Side-chain changes in a minibinder designed against FliJ

The target is FliJ from Comamonadaceae, a helical protein of the bacterial flagellar export apparatus. Its sequence is: MADPRGFNDTLAPVRQRAQWQLDEALAKLAGLCTQLGAARHTLTALEQRAREQAAHAGNAWRTRVDPSLQTRALHFLARVHSEQAAARLRIAELEQHESAARAESVKRQARLESLQRHRDEALGHFIQEQQRKDSVRADDDWLTRNPVTPRRSPP

The starting design is a 65-residue minibinder with the sequence: SSLIDEAIEKLKSMSPEEAKEYAGSMFPALIALAQEDDDDGPISWEEVKEFFKRAYEIIREKLAQ

The predicted pose of the binder on its target:
């Protein structure tokens, strides 16, 4: 990578801070995605358990009508329904947090990219100015070797 | 709901053995419907519980005859 002698990258600390802020935002987003996956898995497991218990109760009805089994099955299904409702609320909360974290990550990425473009532009201008100075120096050396017009010494 | 009312009327017209088989198959189906993400769908949890209670009473009466 070209790192021309004399280029002063005065915004490097700001760009480094922007990189750290992006890394932090991405880590938070990844954590929320993990929590959301776990919460969705919990809801799916609760739904499957409820279906399994309902099938068990239905099979028991096919062989006998037992009021104790019916009462216990109803209590279990009511509890699982309550747990499913709580899981759905948790998922909704995490989805809101994930959406906000994703938007923040996009914002941090755009900020970092803007700072990187500014550095690249400043570096390009620095390189062009060095090339101009080198050309002027070469022309001066030619005129010194073959003087046809008086030269001016720069101060 | 009209689904629960229809199921109960059908159950009343069955033999005791047919009623046990029908109610046994209806419980998991109704639970699956009540578990859909939209709880204001075709069946609520309260309606499933009501079916469960009423079906038990009807089948018990059939078996007592």
């Amino acid at each position: 990578m070209a790192d021309p002698r004399g280029f002063n990258d005065t915004l490097a600390p700001v760009r480094q801070r922007a990189q750290w802020q992006l890394d932090e935002a991405l880590a938070k987003l990844a954590g929320l995605c993990t929590q959301l996956g776990a919460a969705r898995h919990t809801l799916t497991a609760l739904e499957q358990r409820a279906r399994e218990q309902a099938a068990h109760a239905g099979n028991a009805w096919r062989t006998r009508v037992d009021p104790s089994l019916q009462t216990r099955a109803l209590h279990f299904l009511a509890r699982v329904h309550s747990e499913q409702a709580a899981a759905r609320l948790r998922i909704a909360e995490l989805e809101q947090h994930e959406s906000a974290a994703r938007a923040e990550s996009v914002k941090r990425q755009a900020r970092l990219e803007s700072l990187q473009r500014h550095r690249d532009e400043a570096l390009g201008h620095f390189i062009q100015e060095q090339q101009r100075k080198d050309s002027v120096r070469a022309d001066d050396d030619w005129l010194t070797r073959n003087p046809v017009t008086p030269r001016r010494s720069p101060p | 709901s009209s689904l629960i009312d229809e199921a109960i009327e059908k159950l009343k017209s069955m033999s005791p053995e047919e009623a046990k088989e029908y109610a046994g198959s209806m419980f998991p189906a109704l639970i699956a419907l009540a578990q859909e993400d939209d709880d204001d769908g075709p069946i609520s949890w309260e309606e499933v519980k009501e079916f469960f209670k009423r079906a038990y009473e009807i089948i018990r009466e059939k078996l007592a005859q």

The site spans two helical stretches of the target, L46 to T63 and P67 to R88, and the loop of R64, V65 and D66 between them. The binder faces it with its second and third helices. Names such as W61 always denote target residues, while binder residues are given by position. All structures and outcomes here are computed, and none is an experimental measurement. Each step mutates the template, meaning the best design so far, and is compared with it.

The first step changes G to E at position 24 and D to Y at position 37. Predicted affinity falls sharply, and no reliable complex emerges. The glycine in the second helix lies just within reach of target G58 and R62, so a glutamate may lack room there. Position 37, in a loop, has no stable contact to lose, though its mutation could still contribute.

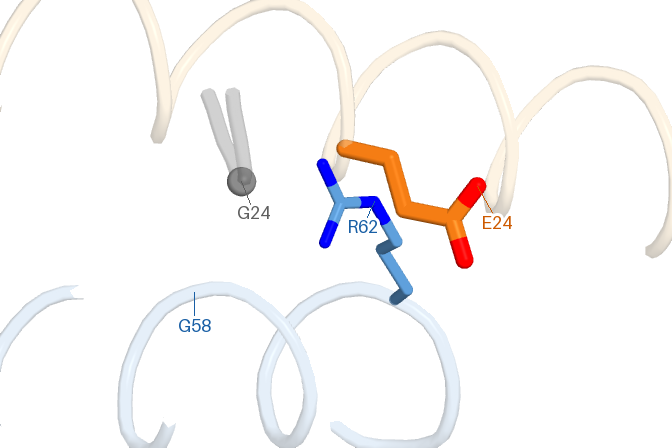
G to E at position 24, overlaid on the earlier pose near G58 and R62, with the old side chain gray, the new one orange and target residues blue. These views use one predicted model apiece and draw its polar contacts as dashes; only those that persist from model to model count as bonds in the text.

With Q to L at position 35 and Y to N at position 56, predicted affinity falls. The glutamine hydrogen-bonds to Q84 and the backbone of E47, which a leucine side chain cannot do, and the leucine rests on A50 instead. In the third helix, asparagine only grazes W61, where tyrosine covered W61, V65, P67 and Q70. Either loss could be responsible.

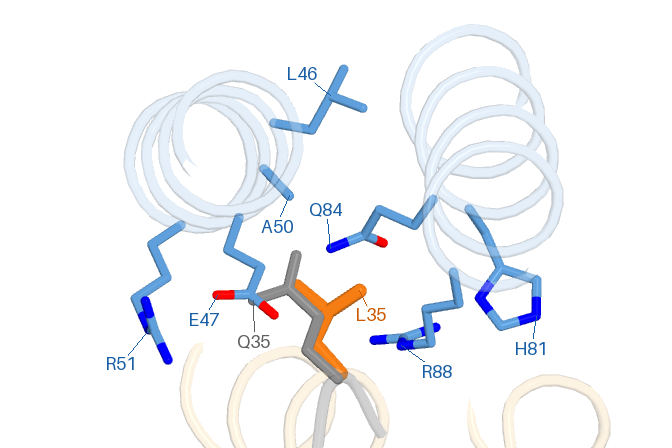
Q to L at position 35, with target E47, A50, Q84 and R88.

The next step combines S to N at position 25, I to K at position 31 and D to S at position 39. Predicted affinity drops steeply, leaving no dependable pose. The isoleucine sits against A50, A54 and L77, a nonpolar patch that probably accommodates a charge poorly. The other two positions have little or no contact with the target.

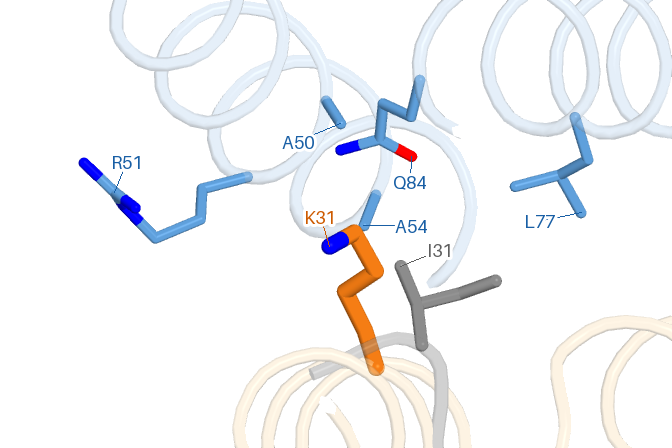
I to K at position 31, with target A50, A54 and L77.

Changing G to R at position 24, Q to D at position 35 and W to A at position 45 brings a large fall in predicted affinity, and the binder cannot be placed with confidence. Arginine may crowd the space by G58 and R62, aspartate puts a negative charge near E47, and alanine removes the ring lying on L77 and H81.

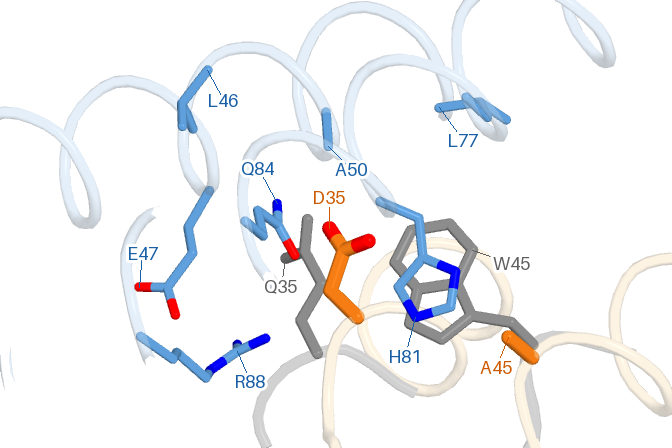
Q to D at position 35 and W to A at position 45, overlaid on the earlier pose near E47, L77, H81 and Q84.

Predicted affinity falls with F to Y at position 27 and D to R at position 37. Tyrosine extends beyond A57 to G58, W61, L74 and L77, while arginine brushes R88. Position 35 loses its hydrogen bond to E47, and position 28 leaves A55. A hydroxyl in nonpolar surroundings, or like charges near each other, may outweigh the broader contact.

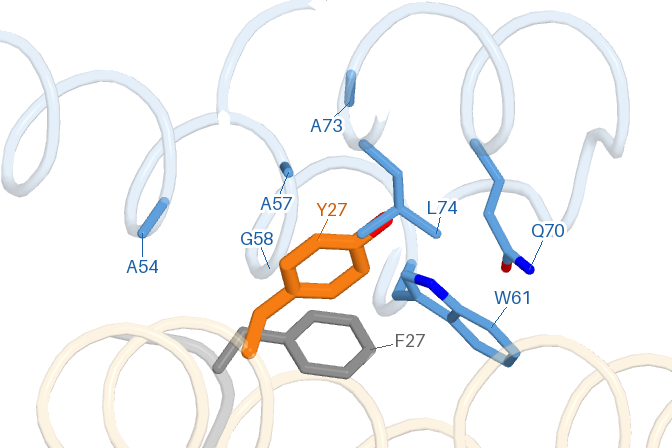
F to Y at position 27, with target A57, G58, W61 and L74.

After P to T at position 28 and W to F at position 45, predicted affinity falls a long way. Proline fits against A54 and A55, whereas threonine hardly reaches the target. Phenylalanine keeps L77 and H81 and adds A78, but position 35 loses its hydrogen bonds to E47 and R88. The seating of the second helix seems to suffer.

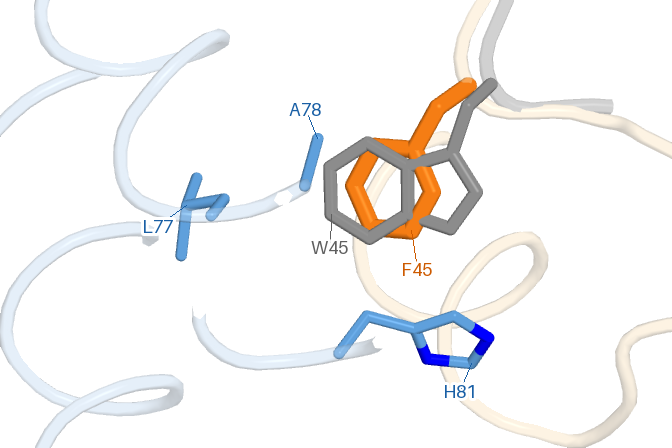
W to F at position 45, with the old binder overlaid on the new pose beside L77, A78 and H81.

A single mutation, A to S at position 23, makes predicted affinity fall. Serine stays against W61 and adds a hydrogen bond to it, but the pose shifts, weakening the contacts of positions 21, 28 and 35. The new bond apparently does not repay the disturbance of a small nonpolar contact.

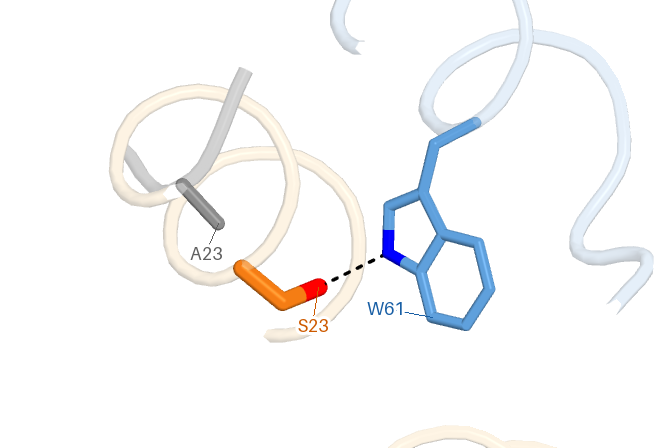
A to S at position 23, beside target W61.

For K to M at position 49, predicted affinity rises. The lysine in the third helix lies on L74, while methionine lies on L77, and the lysine at position 53 takes up L74. An uncharged, flexible side chain plausibly suits these leucines better, despite some contacts lost elsewhere. This variant becomes the template.

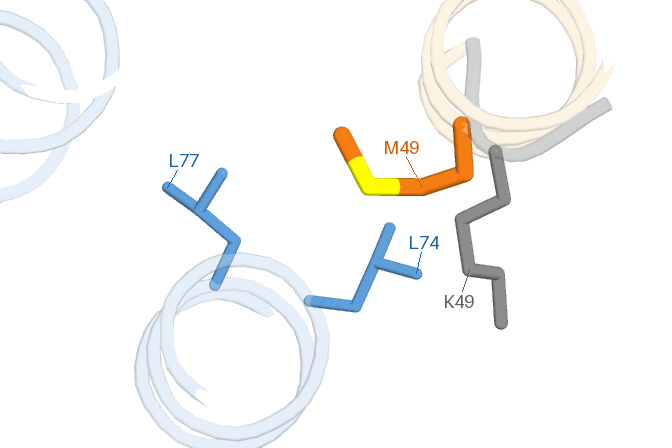
K to M at position 49, with target L74 and L77.

The following step makes K to V at position 20, S to Q at position 25 and P to I at position 28. Predicted affinity falls greatly, with no credible pose. In the template, the lysine lies along W61 and R62, the serine hydrogen-bonds to R62, and the proline meets A54 and A55. All belong to the second helix, and their effects cannot be separated.

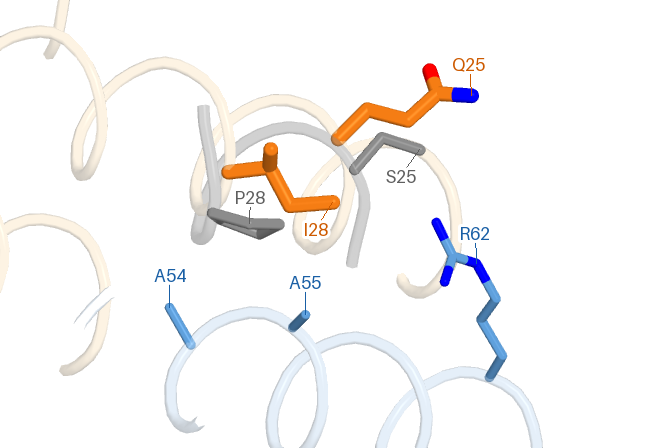
P to I at position 28 and S to Q at position 25, overlaid on the earlier pose near A54, A55 and R62.

Together, S to D at position 25, W to F at position 45 and Y to L at position 56 produce a fall in predicted affinity. Aspartate forms a salt bridge with R62, phenylalanine adds A78, and leucine trades V65 for W61. Positions 28 and 31, however, lose contact with A55, A50 and R51. Those losses, or the reduced aromatic surface, may offset the salt bridge.

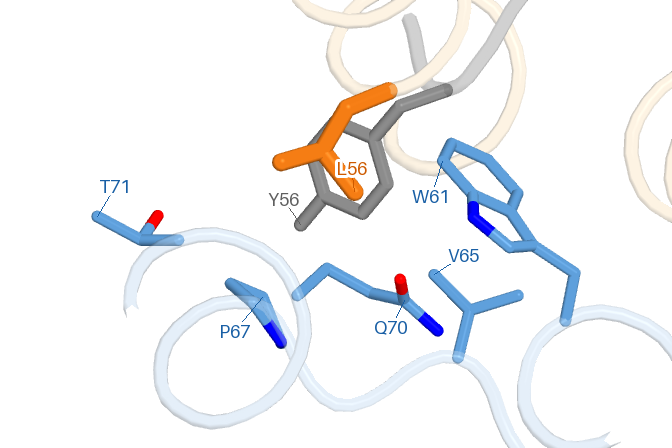
Y to L at position 56, with target W61, V65, P67 and Q70.

With F to I at position 27, F to V at position 52 and R to M at position 60, predicted affinity rises. Isoleucine meets W61 in place of A54, A57 and L77. Valine keeps W61 and L74 and gains L77, although a backbone hydrogen bond to Q70 goes. Methionine reaches V65, where arginine had no lasting contact. Smaller branched side chains may let the helices settle around W61, but no mutation is isolated. All three enter the template.

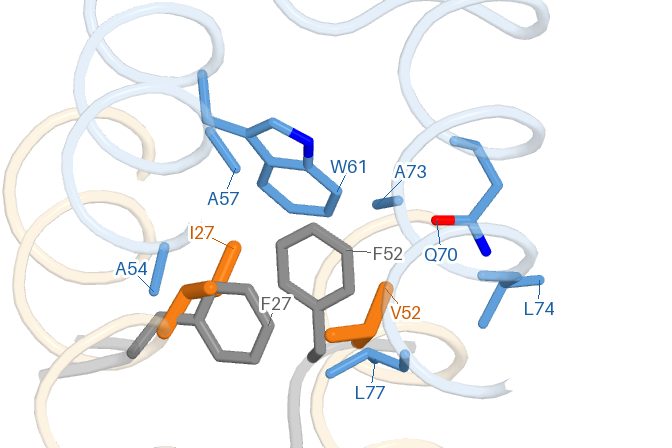
F to V at position 52 and F to I at position 27, with target A57, W61, L74 and L77.

Next come W to Y at position 45 and L to R at position 63, and predicted affinity falls. Tyrosine retains L77 and H81 but exchanges V80 for L74 and A78, while position 63 only skims V65 in either form. The pose moves, and positions 31 and 35 lose packing against F76 and E47. Tryptophan's broader ring may hold this end in register.

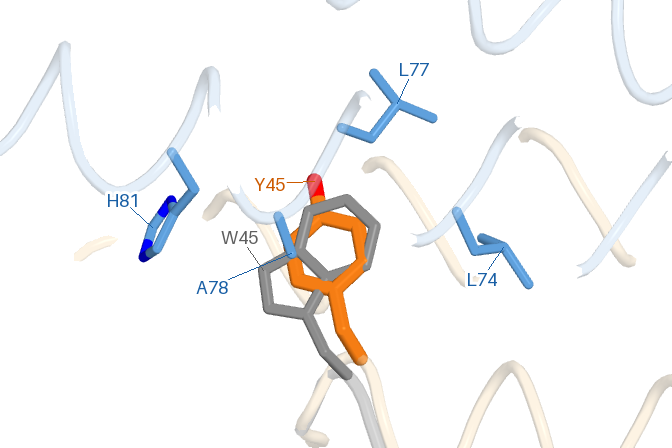
W to Y at position 45, with the old binder overlaid on the new pose beside L74, L77, A78 and H81.

Predicted affinity rises on changing K to R at position 20 and I to V at position 31. Arginine hydrogen-bonds to the backbone of R62, where lysine used that of T63, and adds R64 to the contacts with R62 and V65. Valine gives up F76 and L77 to sit on A50 and A54. The guanidinium group may suit the loop, and valine the flat alanine surface. Both are carried forward.

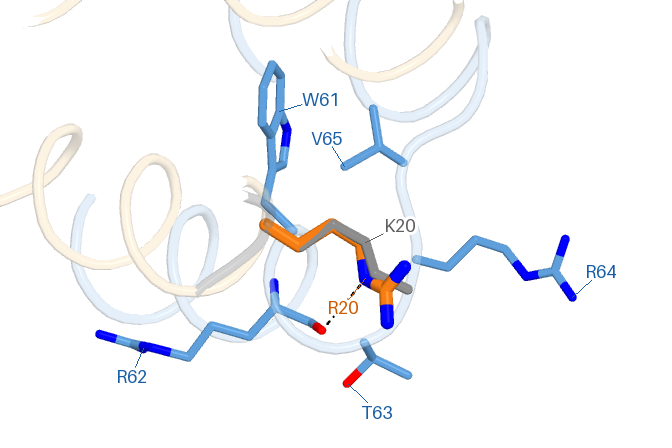
K to R at position 20, with target R62, T63, R64 and V65.

Introducing R to W at position 20 and V to W at position 31 causes a steep fall in predicted affinity, and no trustworthy pose remains. The arginine's bond to R62 is given up, and a bulky ring probably cannot fit where valine meets A50 and A54.

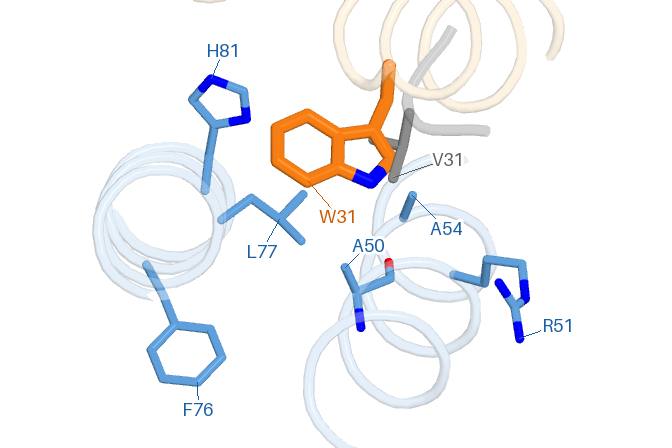
V to W at position 31, with target A50, A54, F76 and L77.

Another step joins R to V at position 20, Q to Y at position 35 and I to L at position 59. Predicted affinity falls markedly. Valine touches only R62 and makes no hydrogen bond. Tyrosine adds A50 and V80 but loses the bond to E47, while leucine preserves the contacts with W61 and V65. The lost polar interactions are the likelier cause.

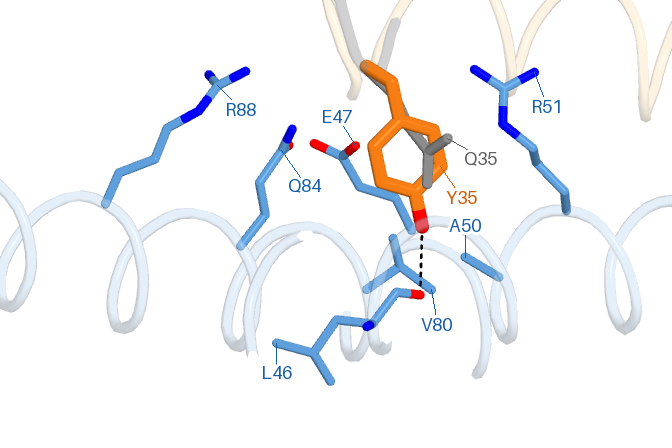
Q to Y at position 35, with target E47, A50, V80 and Q84.

With E to R at position 46, predicted affinity is essentially unchanged, and the template is kept. Glutamate is at the fringe of H81 and arginine makes no persistent contact, so charge seems to matter little here.

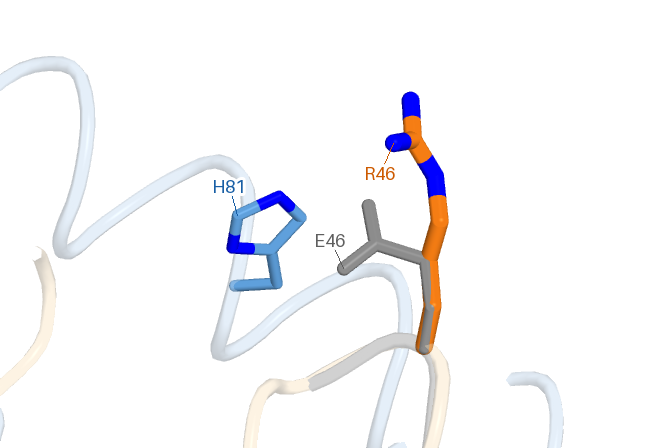
E to R at position 46, near target H81.

Combining L to I at position 3, R to K at position 20 and V to F at position 52 leads to a fall in predicted affinity. Position 3, in the first helix, stays off the interface. Lysine holds only V65. Phenylalanine regains Q70 and A73, but position 49 loses L74. Either reversion could account for the result.

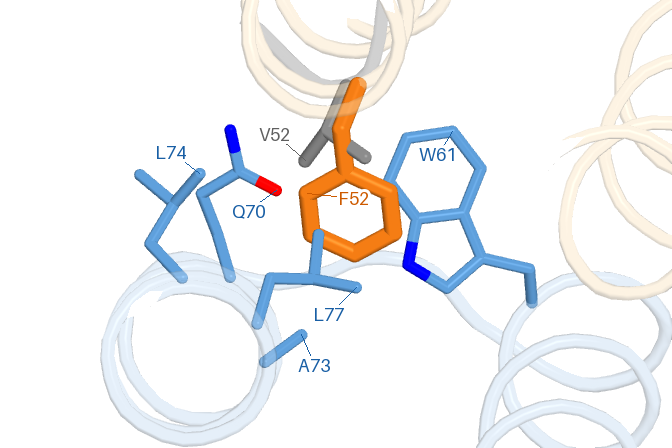
V to F at position 52, with target W61, Q70, A73, L74 and L77.

When R to I at position 20 is made alone, predicted affinity falls. Isoleucine rests on W61, R62 and V65, but loses R64 and the hydrogen bond to the R62 backbone. This suggests that the loop rewards a long hydrogen-bond donor over nonpolar contact alone.

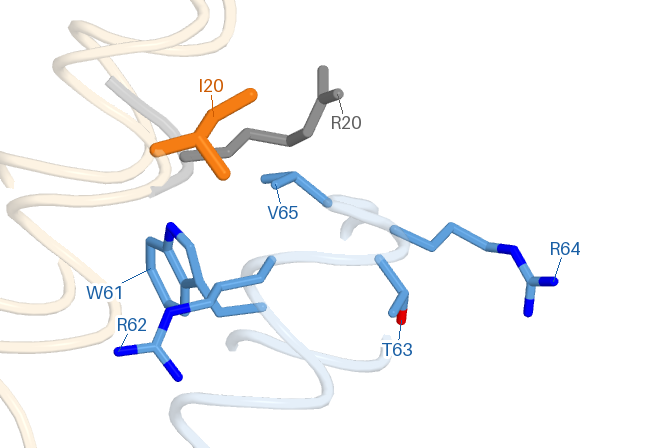
R to I at position 20, with target W61, R62, R64 and V65.

The best design overall carries R at position 20, I at 27, V at 31, M at 49, V at 52 and M at 60. Its modelled interface is confident and its predicted affinity is far above that of the start. Its sequence is: SSLIDEAIEKLKSMSPEEAREYAGSMIPALVALAQEDDDDGPISWEEVMEFVKRAYEIIMEKLAQ

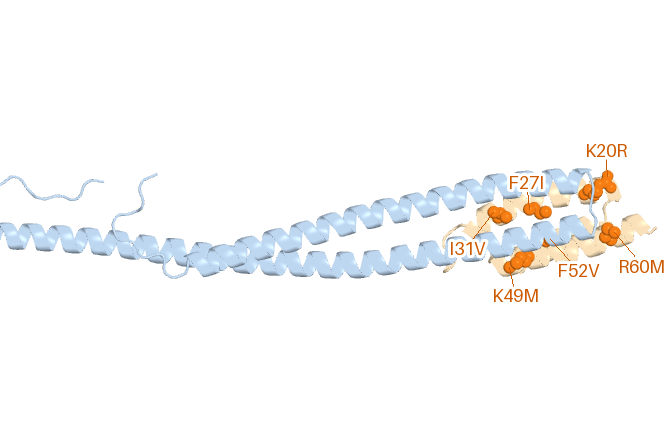
The final complex, with the target pale blue, the binder pale orange and side chains that differ from the start as orange spheres.

The predictions favor a nonpolar center with polar contacts at both ends. Around target W61, L74 and L77, they favor alanine at position 23 and aliphatic side chains at 27, 49, 52 and 59. The alanines A50, A54 and A55 are best matched by compact residues, proline at 28 and valine at 31. At the loop end, arginine at 20, glutamate at 21 and serine at 25 engage R62, while tyrosine at 56 and methionine at 60 cover V65. At the other end, glutamine at 35 bonds to E47, Q84 and R88, and tryptophan at 45 lies on L77, V80 and H81.

The clearest changes to avoid are serine at 23 and isoleucine at 20, each unfavorable on its own. On weaker evidence from combined mutations, the predictions also disfavor large side chains at 24, charge or bulk at 31, and replacements at 28, 35, 45 and 56. An added contact does not reliably raise predicted affinity, particularly when others are displaced.